Researcher: The target is the FP protein N-terminal domain-containing protein from Parnassius mnemosyne.

Target sequence: MEQRTLSCSLEISGITSNVKANEVTITQEIAKKLDLDTGSIVCARRLPTRRENPGNIIVELRSKDARDQWIEAGKKAQLTLSVFGKNVPSEEAGIRIFIREALSPYMKTLYYNARNSLKTSHKYVWCKNGLIYCRKTDDSKVLIIRSNQDISKLLE

Starting minibinder sequence: MDEDEEDYLEDEFYDLYYAYQYFGKELGNEEAKKDIKKEFLELLKKYNSKRLREYFENFFLKQ

Computed backbone of the complex, before any changes:
Amino acid sequence: MEQRTLSCSLEISGITSNVKANEVTITQEIAKKLDLDTGSIVCARRLPTRRENPGNIIVELRSKDARDQWIEAGKKAQLTLSVFGKNVPSEEAGIRIFIREALSPYMKTLYYNARNSLKTSHKYVWCKNGLIYCRKTDDSKVLIIRSNQDISKLLE
Amino acid sequence: MDEDEEDYLEDEFYDLYYAYQYFGKELGNEEAKKDIKKEFLELLKKYNSKRLREYFENFFLKQ
């Protein structure tokens, strides 16, 4: 259930505490730099952290199509923190802003485990639309990884 | 190293950076932080990328 509720959500990373604005304002400024519709933003908040540093910003958009458009635009534009102007310290200006699909805590852990465990035996491991895929070679079938047990079976 | 290789390296960096953000900052797992930093250092040795070195210094050394 948790991952299914994130189909319209994305995560923005690279936004340090020196960017002095609320999460919706930050998200709107990024949308403007990417030539995207700010009207698609439903809400934005920082993810909780166990440290005082701010977490990534999770953004809910009105549709999956809008979410996918934002992810693609962010990938192509390769924005840095410098887009927030002269108030950004020079040592932070080169920090990349990344936009990716939001994943549940379970899926974040599973994806990391799959990449680390399979990277020497599988040519491809990737994540899209809340699912983790792998492929051993260019001629192999695509398999879906739903649990750590699936990873263990592939290593046997 | 050409632009296509830098694009592949960026994907690997992002996966490590994403794991660091989640396990290190969100969960506060110090053992995972150490392991991810070690894996990123191995990536730096393999590809000798100025861009990856700048990312490492900005995110992992400064915390």

All structures and effects on binding here are a model's predictions, presumably reasonable but not measured.

The first candidate makes the replacements Y18F and L27P in the binder's first helix. How does it fare?

Modeller: It ranks lower than the start, which remains the parent sequence. Y18F removes a hydroxyl, and proline tends to disrupt helices, but neither binder is placed reliably on the target, so contacts cannot supply a reason.

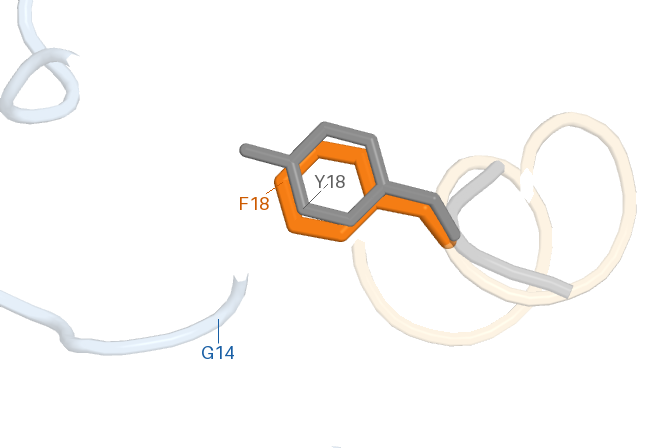
Y18F near target G14, with the old binder laid onto the new pose, the old side chain gray, the new one orange and the target blue. Each close-up shows one of several predicted models, with close polar atoms joined by dashes; the text counts only contacts that most of the models share.

Researcher: What about L27Q with Y55I, in the third helix?

Modeller: Predicted binding is reduced. A hydrophobic side chain turns polar and an aromatic ring gives way to a smaller, branched group, but where the binder sits remains uncertain.

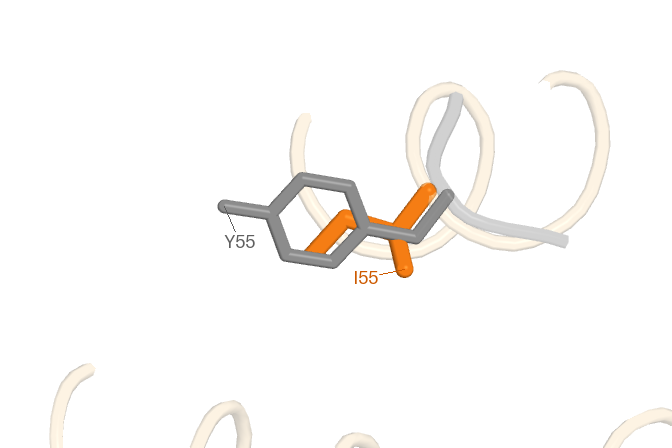
Y55I, with the old binder laid onto the new pose and no target residue near enough to draw.

Researcher: And Y18T with E26N, both in the first helix?

Modeller: Predicted binding is essentially unchanged, and the parent sequence stays. A ring and a negative charge are removed, though without a dependable pose that says little about either.

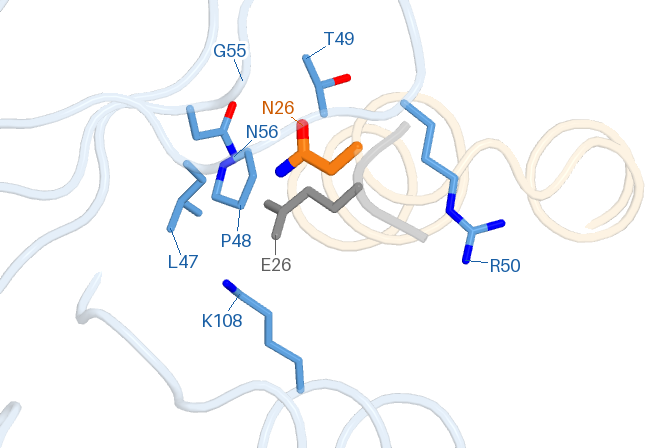
E26N beside target P48, R50, N56 and K108.

Researcher: What do the neighbouring replacements G24L and K25Y do?

Modeller: They give a poorer predicted binder. Both put bulky, uncharged side chains late in the first helix, and there are no trustworthy contacts to explain the result.

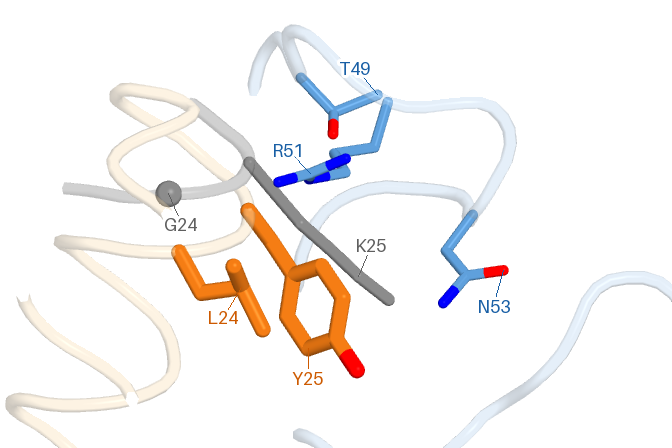
G24L and K25Y near target T49, R51 and N53.

Researcher: Suppose the first helix takes F13H, Q21H, K25G and E26D together.

Modeller: That candidate is less likely to bind, by the model. Glycine and aspartate generally favor helices less than the residues they replace, but the docking is unresolved and no single replacement can be blamed.

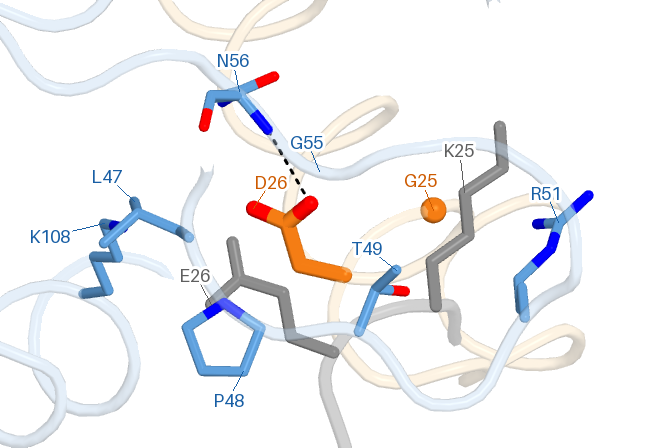
E26D and K25G near target P48, T49, R51 and K108.

Researcher: How about E10F and Q21Y in the first helix, E39D in the second and Q63M at the tail?

Modeller: It ranks lower. Polar side chains mostly give way to more hydrophobic ones, and an acid is shortened. The placement is too uncertain to say what they meet.

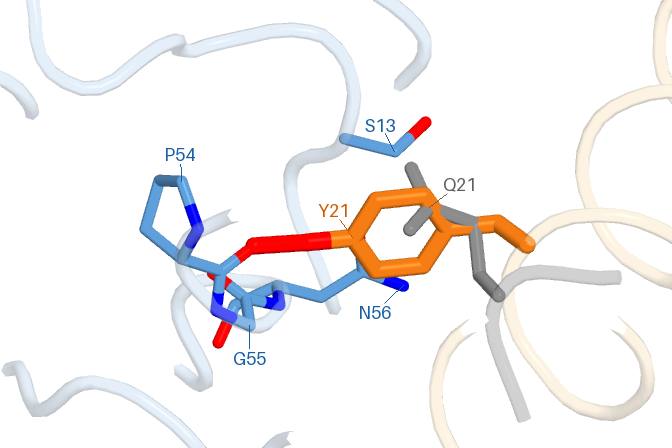
Q21Y near target S13, P54, G55 and N56.

Researcher: What follows from E10T in the first helix and F59L in the third?

Modeller: This is expected to be a weaker binder. It gives up a charge and an aromatic ring, with no settled interface to show which matters.

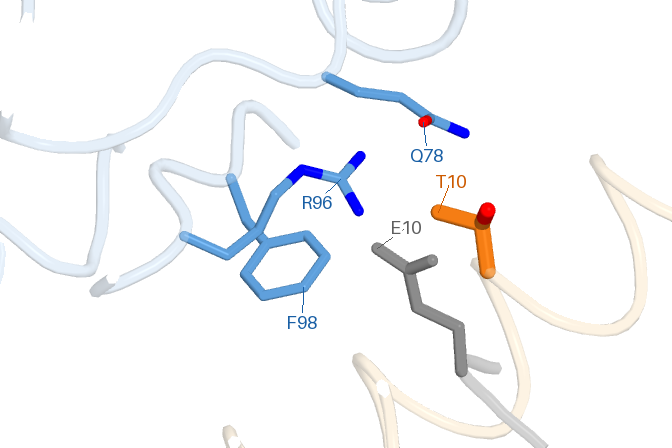
E10T near target Q78, R96 and F98.

Researcher: And D7Q with L27F, toward opposite ends of the first helix?

Modeller: Predicted binding is reduced, so the start is still the parent sequence. An acid becomes an amide and a leucine becomes aromatic, but again no reliable pose explains the drop.

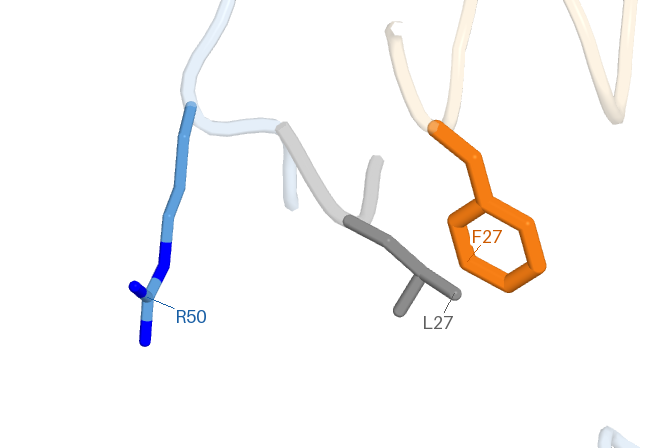
L27F beside target R50.

Researcher: What happens with A19L and K25E in the first helix?

Modeller: Predicted binding is greatly improved, and this becomes the parent sequence. The binder now has a well-defined position. Its L19 packs against target K108, Y111 and Y112, where leucine can plausibly reach the rings and the lysine's hydrocarbon stem better than alanine. Binder E25 lies against target R51 and forms a salt bridge with it, while its backbone hydrogen-bonds to that of target R50. An acid should suit this basic loop better than lysine, but the replacements arrive together, so the credit cannot be divided.

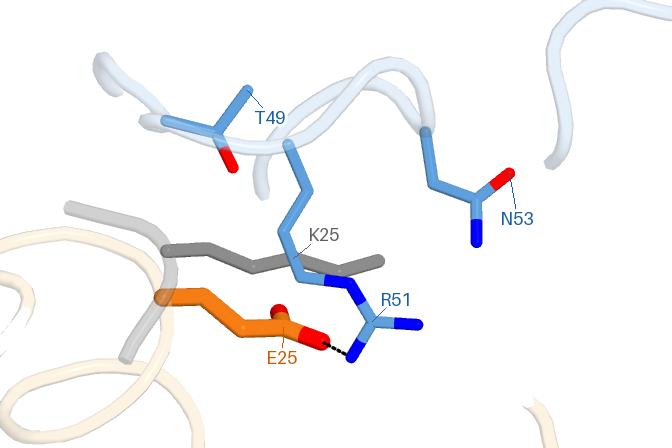
K25E beside target T49, R51 and N53.

Researcher: On that parent sequence, what do D11M and E26Y do in the same helix?

Modeller: The candidate ranks about the same and is not kept. Binder D11 has a salt bridge with target K75, whereas M11 finds no lasting partner. Binder Y26 rests on target P48 as E26 does, and adds a backbone hydrogen bond to target R50. The loss and gain may cancel, or both may be small.

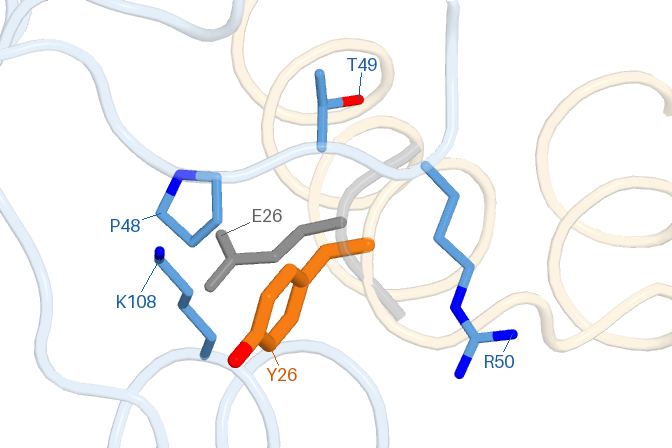
E26Y near target P48, T49, R50 and K108.

Researcher: What about E6I, E12T and L27V in the first helix, with D35N in the second?

Modeller: It is a better predicted binder, and all four replacements carry forward. Binder N35 keeps the hydrogen bond that D35 makes to target Y112 and also packs against it, perhaps because a neutral amide sits more comfortably by the ring. Binder V27 makes a backbone hydrogen bond to target R50, which L27 only grazes. Binder position 6 has no steady contact either way.

There are losses too. E12T trades a salt bridge with target R115 for a glancing touch, binder L16 leaves that arginine, and binder F23 leaves target K108. The contacts do not establish which replacement supplies the net gain.

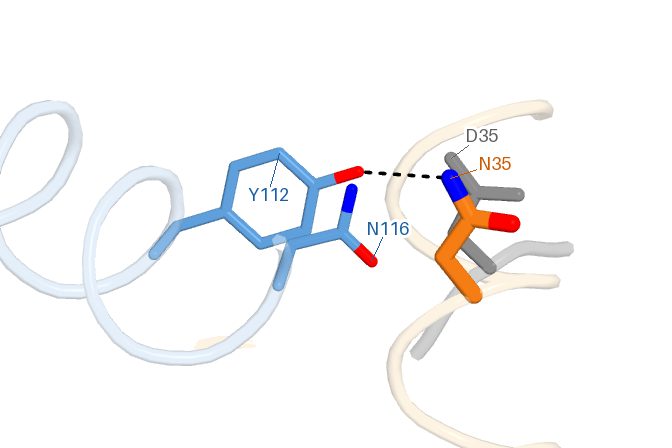
D35N beside target Y112 and N116.

Researcher: How do F13L and Y18Q fare in the first helix?

Modeller: The candidate is expected to be a stronger binder and becomes the parent sequence. Like the tyrosine, binder Q18 hydrogen-bonds to target E11 and packs against target E11, R100 and K108. It gives up target L103, bonding to the backbone of target E101 instead. Binder position 13 has no lasting target contact before or after.

Nearby, target R100 gains a salt bridge from binder D11 and packing from binder Y14, and binder Q21 hydrogen-bonds to target S13. Binder V27 and E30 lose their links to target R50 and R51, respectively. The slimmer glutamine may let the helix settle around target R100, although F13L could contribute indirectly.

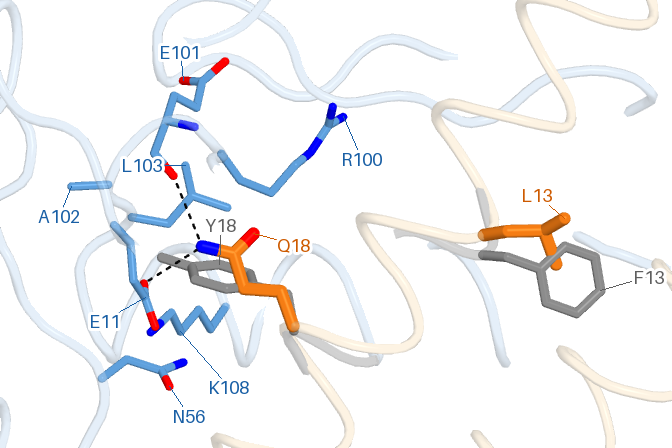
Y18Q and F13L, with target E11, R100, E101, L103 and K108.

Researcher: What comes of Y8M in the first helix and E39K in the second?

Modeller: Predicted binding is reduced, and neither is kept. Binder M8 still lies against target Y124 but lacks the tyrosine's hydrogen bonds to target R115 and the backbone of target V125. E39K removes a salt bridge to the same arginine, so both replacements take partners from it, a plausible cause. Elsewhere, contacts with target L47 and R50 appear, while binder D11 loses target R100 and binder F23 loses target T109.

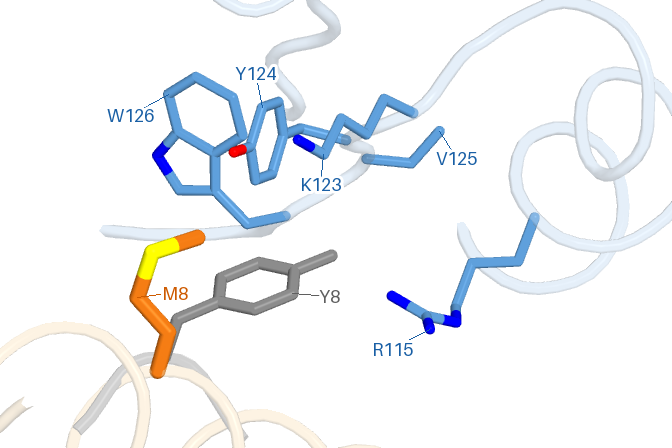
Y8M near target R115, Y124 and V125.

Researcher: And I36D in the second helix with N58E in the third?

Modeller: That is far less likely to bind, by the model, and is set aside. Binder position 36 touches target Y112 with either side chain, and position 58 has no steady target contact with either. Pressing a charge against the ring in place of a hydrophobic group is probably costly, and may also unsettle the binder's fold. Binder Q21 and F23 lose target S13 and T109, respectively, and new contacts along the target loop around R50 do not compensate.

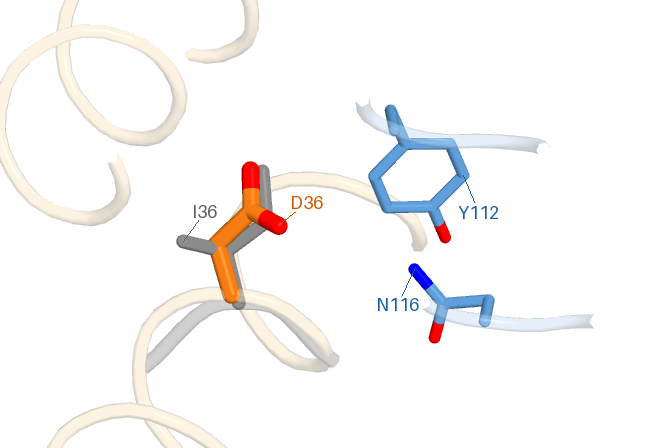
I36D beside target Y112 and N116.

Researcher: What if Y22D accompanies E26Y in the first helix?

Modeller: It is a much poorer predicted binder, so the parent sequence stays. Binder Y22 packs against target P105 and K108. D22 loses the proline and, despite salt bridges to target R100 and K108, sits near the like charge of target E11. E26Y exchanges packing on target P48 and a salt bridge with target K108 for contacts with target L47 and N56. Binder Y14 and Q18 gain contacts, but D11, Y14 and D15 all lose theirs with target R100. Since E26Y appears tolerated in an earlier parent sequence, Y22D is the likelier cause, though it is not isolated.

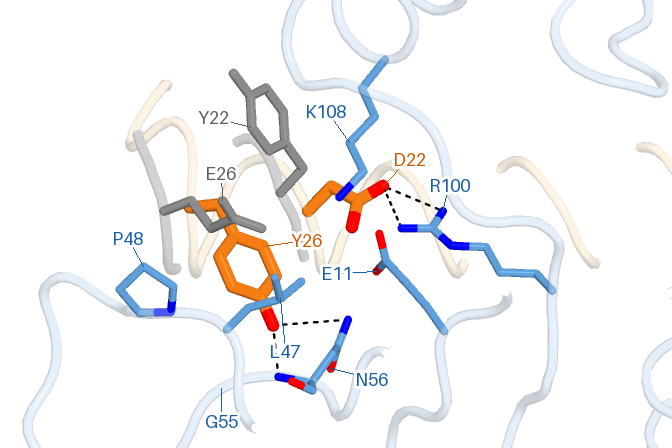
Y22D and E26Y, with target E11, L47, P48, N56, R100 and K108.

Researcher: What about Y17F and Y22F, also in that helix?

Modeller: Predicted binding is about unchanged, and the pair is not adopted. Binder F17 keeps the packing against target F98, and binder F22 that against target P105 and K108, suggesting that the rings matter more than the hydroxyls. Binder G24 gains a backbone hydrogen bond to target R51, while binder F23 loses target T109.

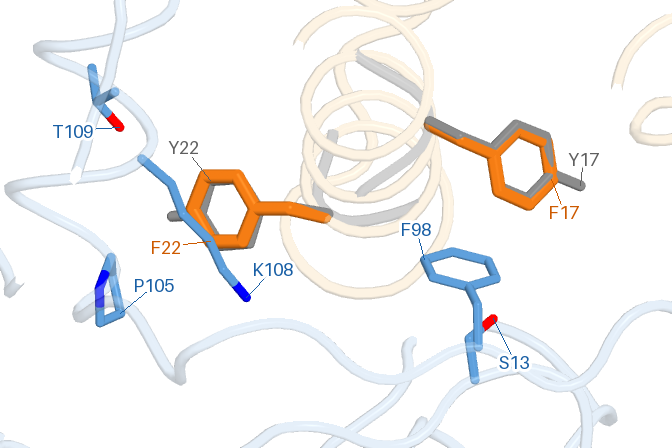
Y17F and Y22F, with target F98, P105 and K108.

Researcher: And Y17F and Y22M, with F59I in the third helix and K62R in the tail?

Modeller: This candidate ranks far lower. Binder F17 still meets target F98, but M22 keeps only target K108, losing P105. F59I gives up packing on target R96 and F98, and K62R turns a hydrogen bond to the backbone of target E91 into a faint touch. Binder F23, E25 and E26 also lose contacts. The missing rings at positions 22 and 59 are plausible causes, though neither is tested alone.

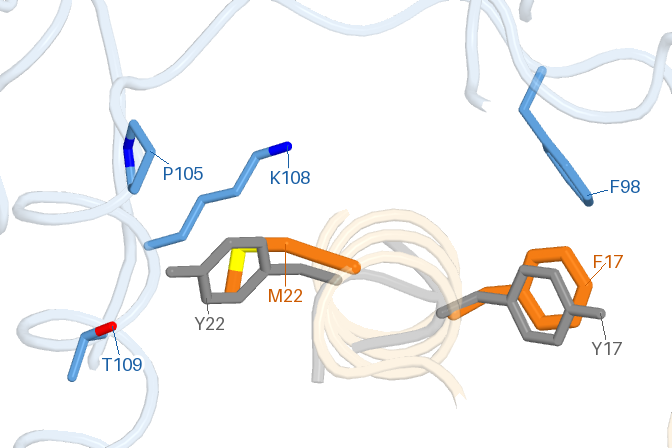
Y22M and Y17F, with target F98, P105, K108 and T109.

Researcher: Which design is best overall?

Modeller: The one carrying E6I, E12T, F13L, Y18Q, A19L, K25E, L27V and D35N. It ranks far higher than the start and has a confidently predicted interface.

Its sequence is: MDEDEIDYLEDTLYDLYQLYQYFGEEVGNEEAKKNIKKEFLELLKKYNSKRLREYFENFFLKQ

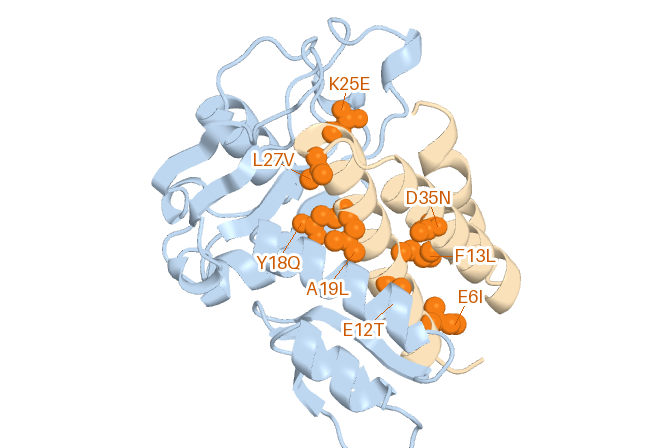
The final complex, with the target pale blue, the binder pale orange and side chains that differ from the start as orange spheres.

Researcher: What does this target want from a binder?

Modeller: The predictions favor a long first helix carrying most of the interface, with hydrophobic packing around target Y112 from binder L19, F23, A32 and I36, joined by the amide of N35. They favor aromatic rings at binder position 22, against target P105 and K108, and at 14, 17 and 59, around target F98. Glutamines at binder positions 18 and 21 suit the polar patch around target E11 and S13.

Acids at binder positions 11, 15, 26 and 39 complement target K75, R100, K108 and R115, and binder Y8 also hydrogen-bonds to R115. Binder E25 arrives with L19 in the largest gain, though in the final design it holds target T49 and R50 through backbone hydrogen bonds.

Because replacements always come in groups, the cautions are inferences: avoid aspartate at binder positions 22 and 36, losing the rings at 22 and 59, and stripping target R115 of its partners.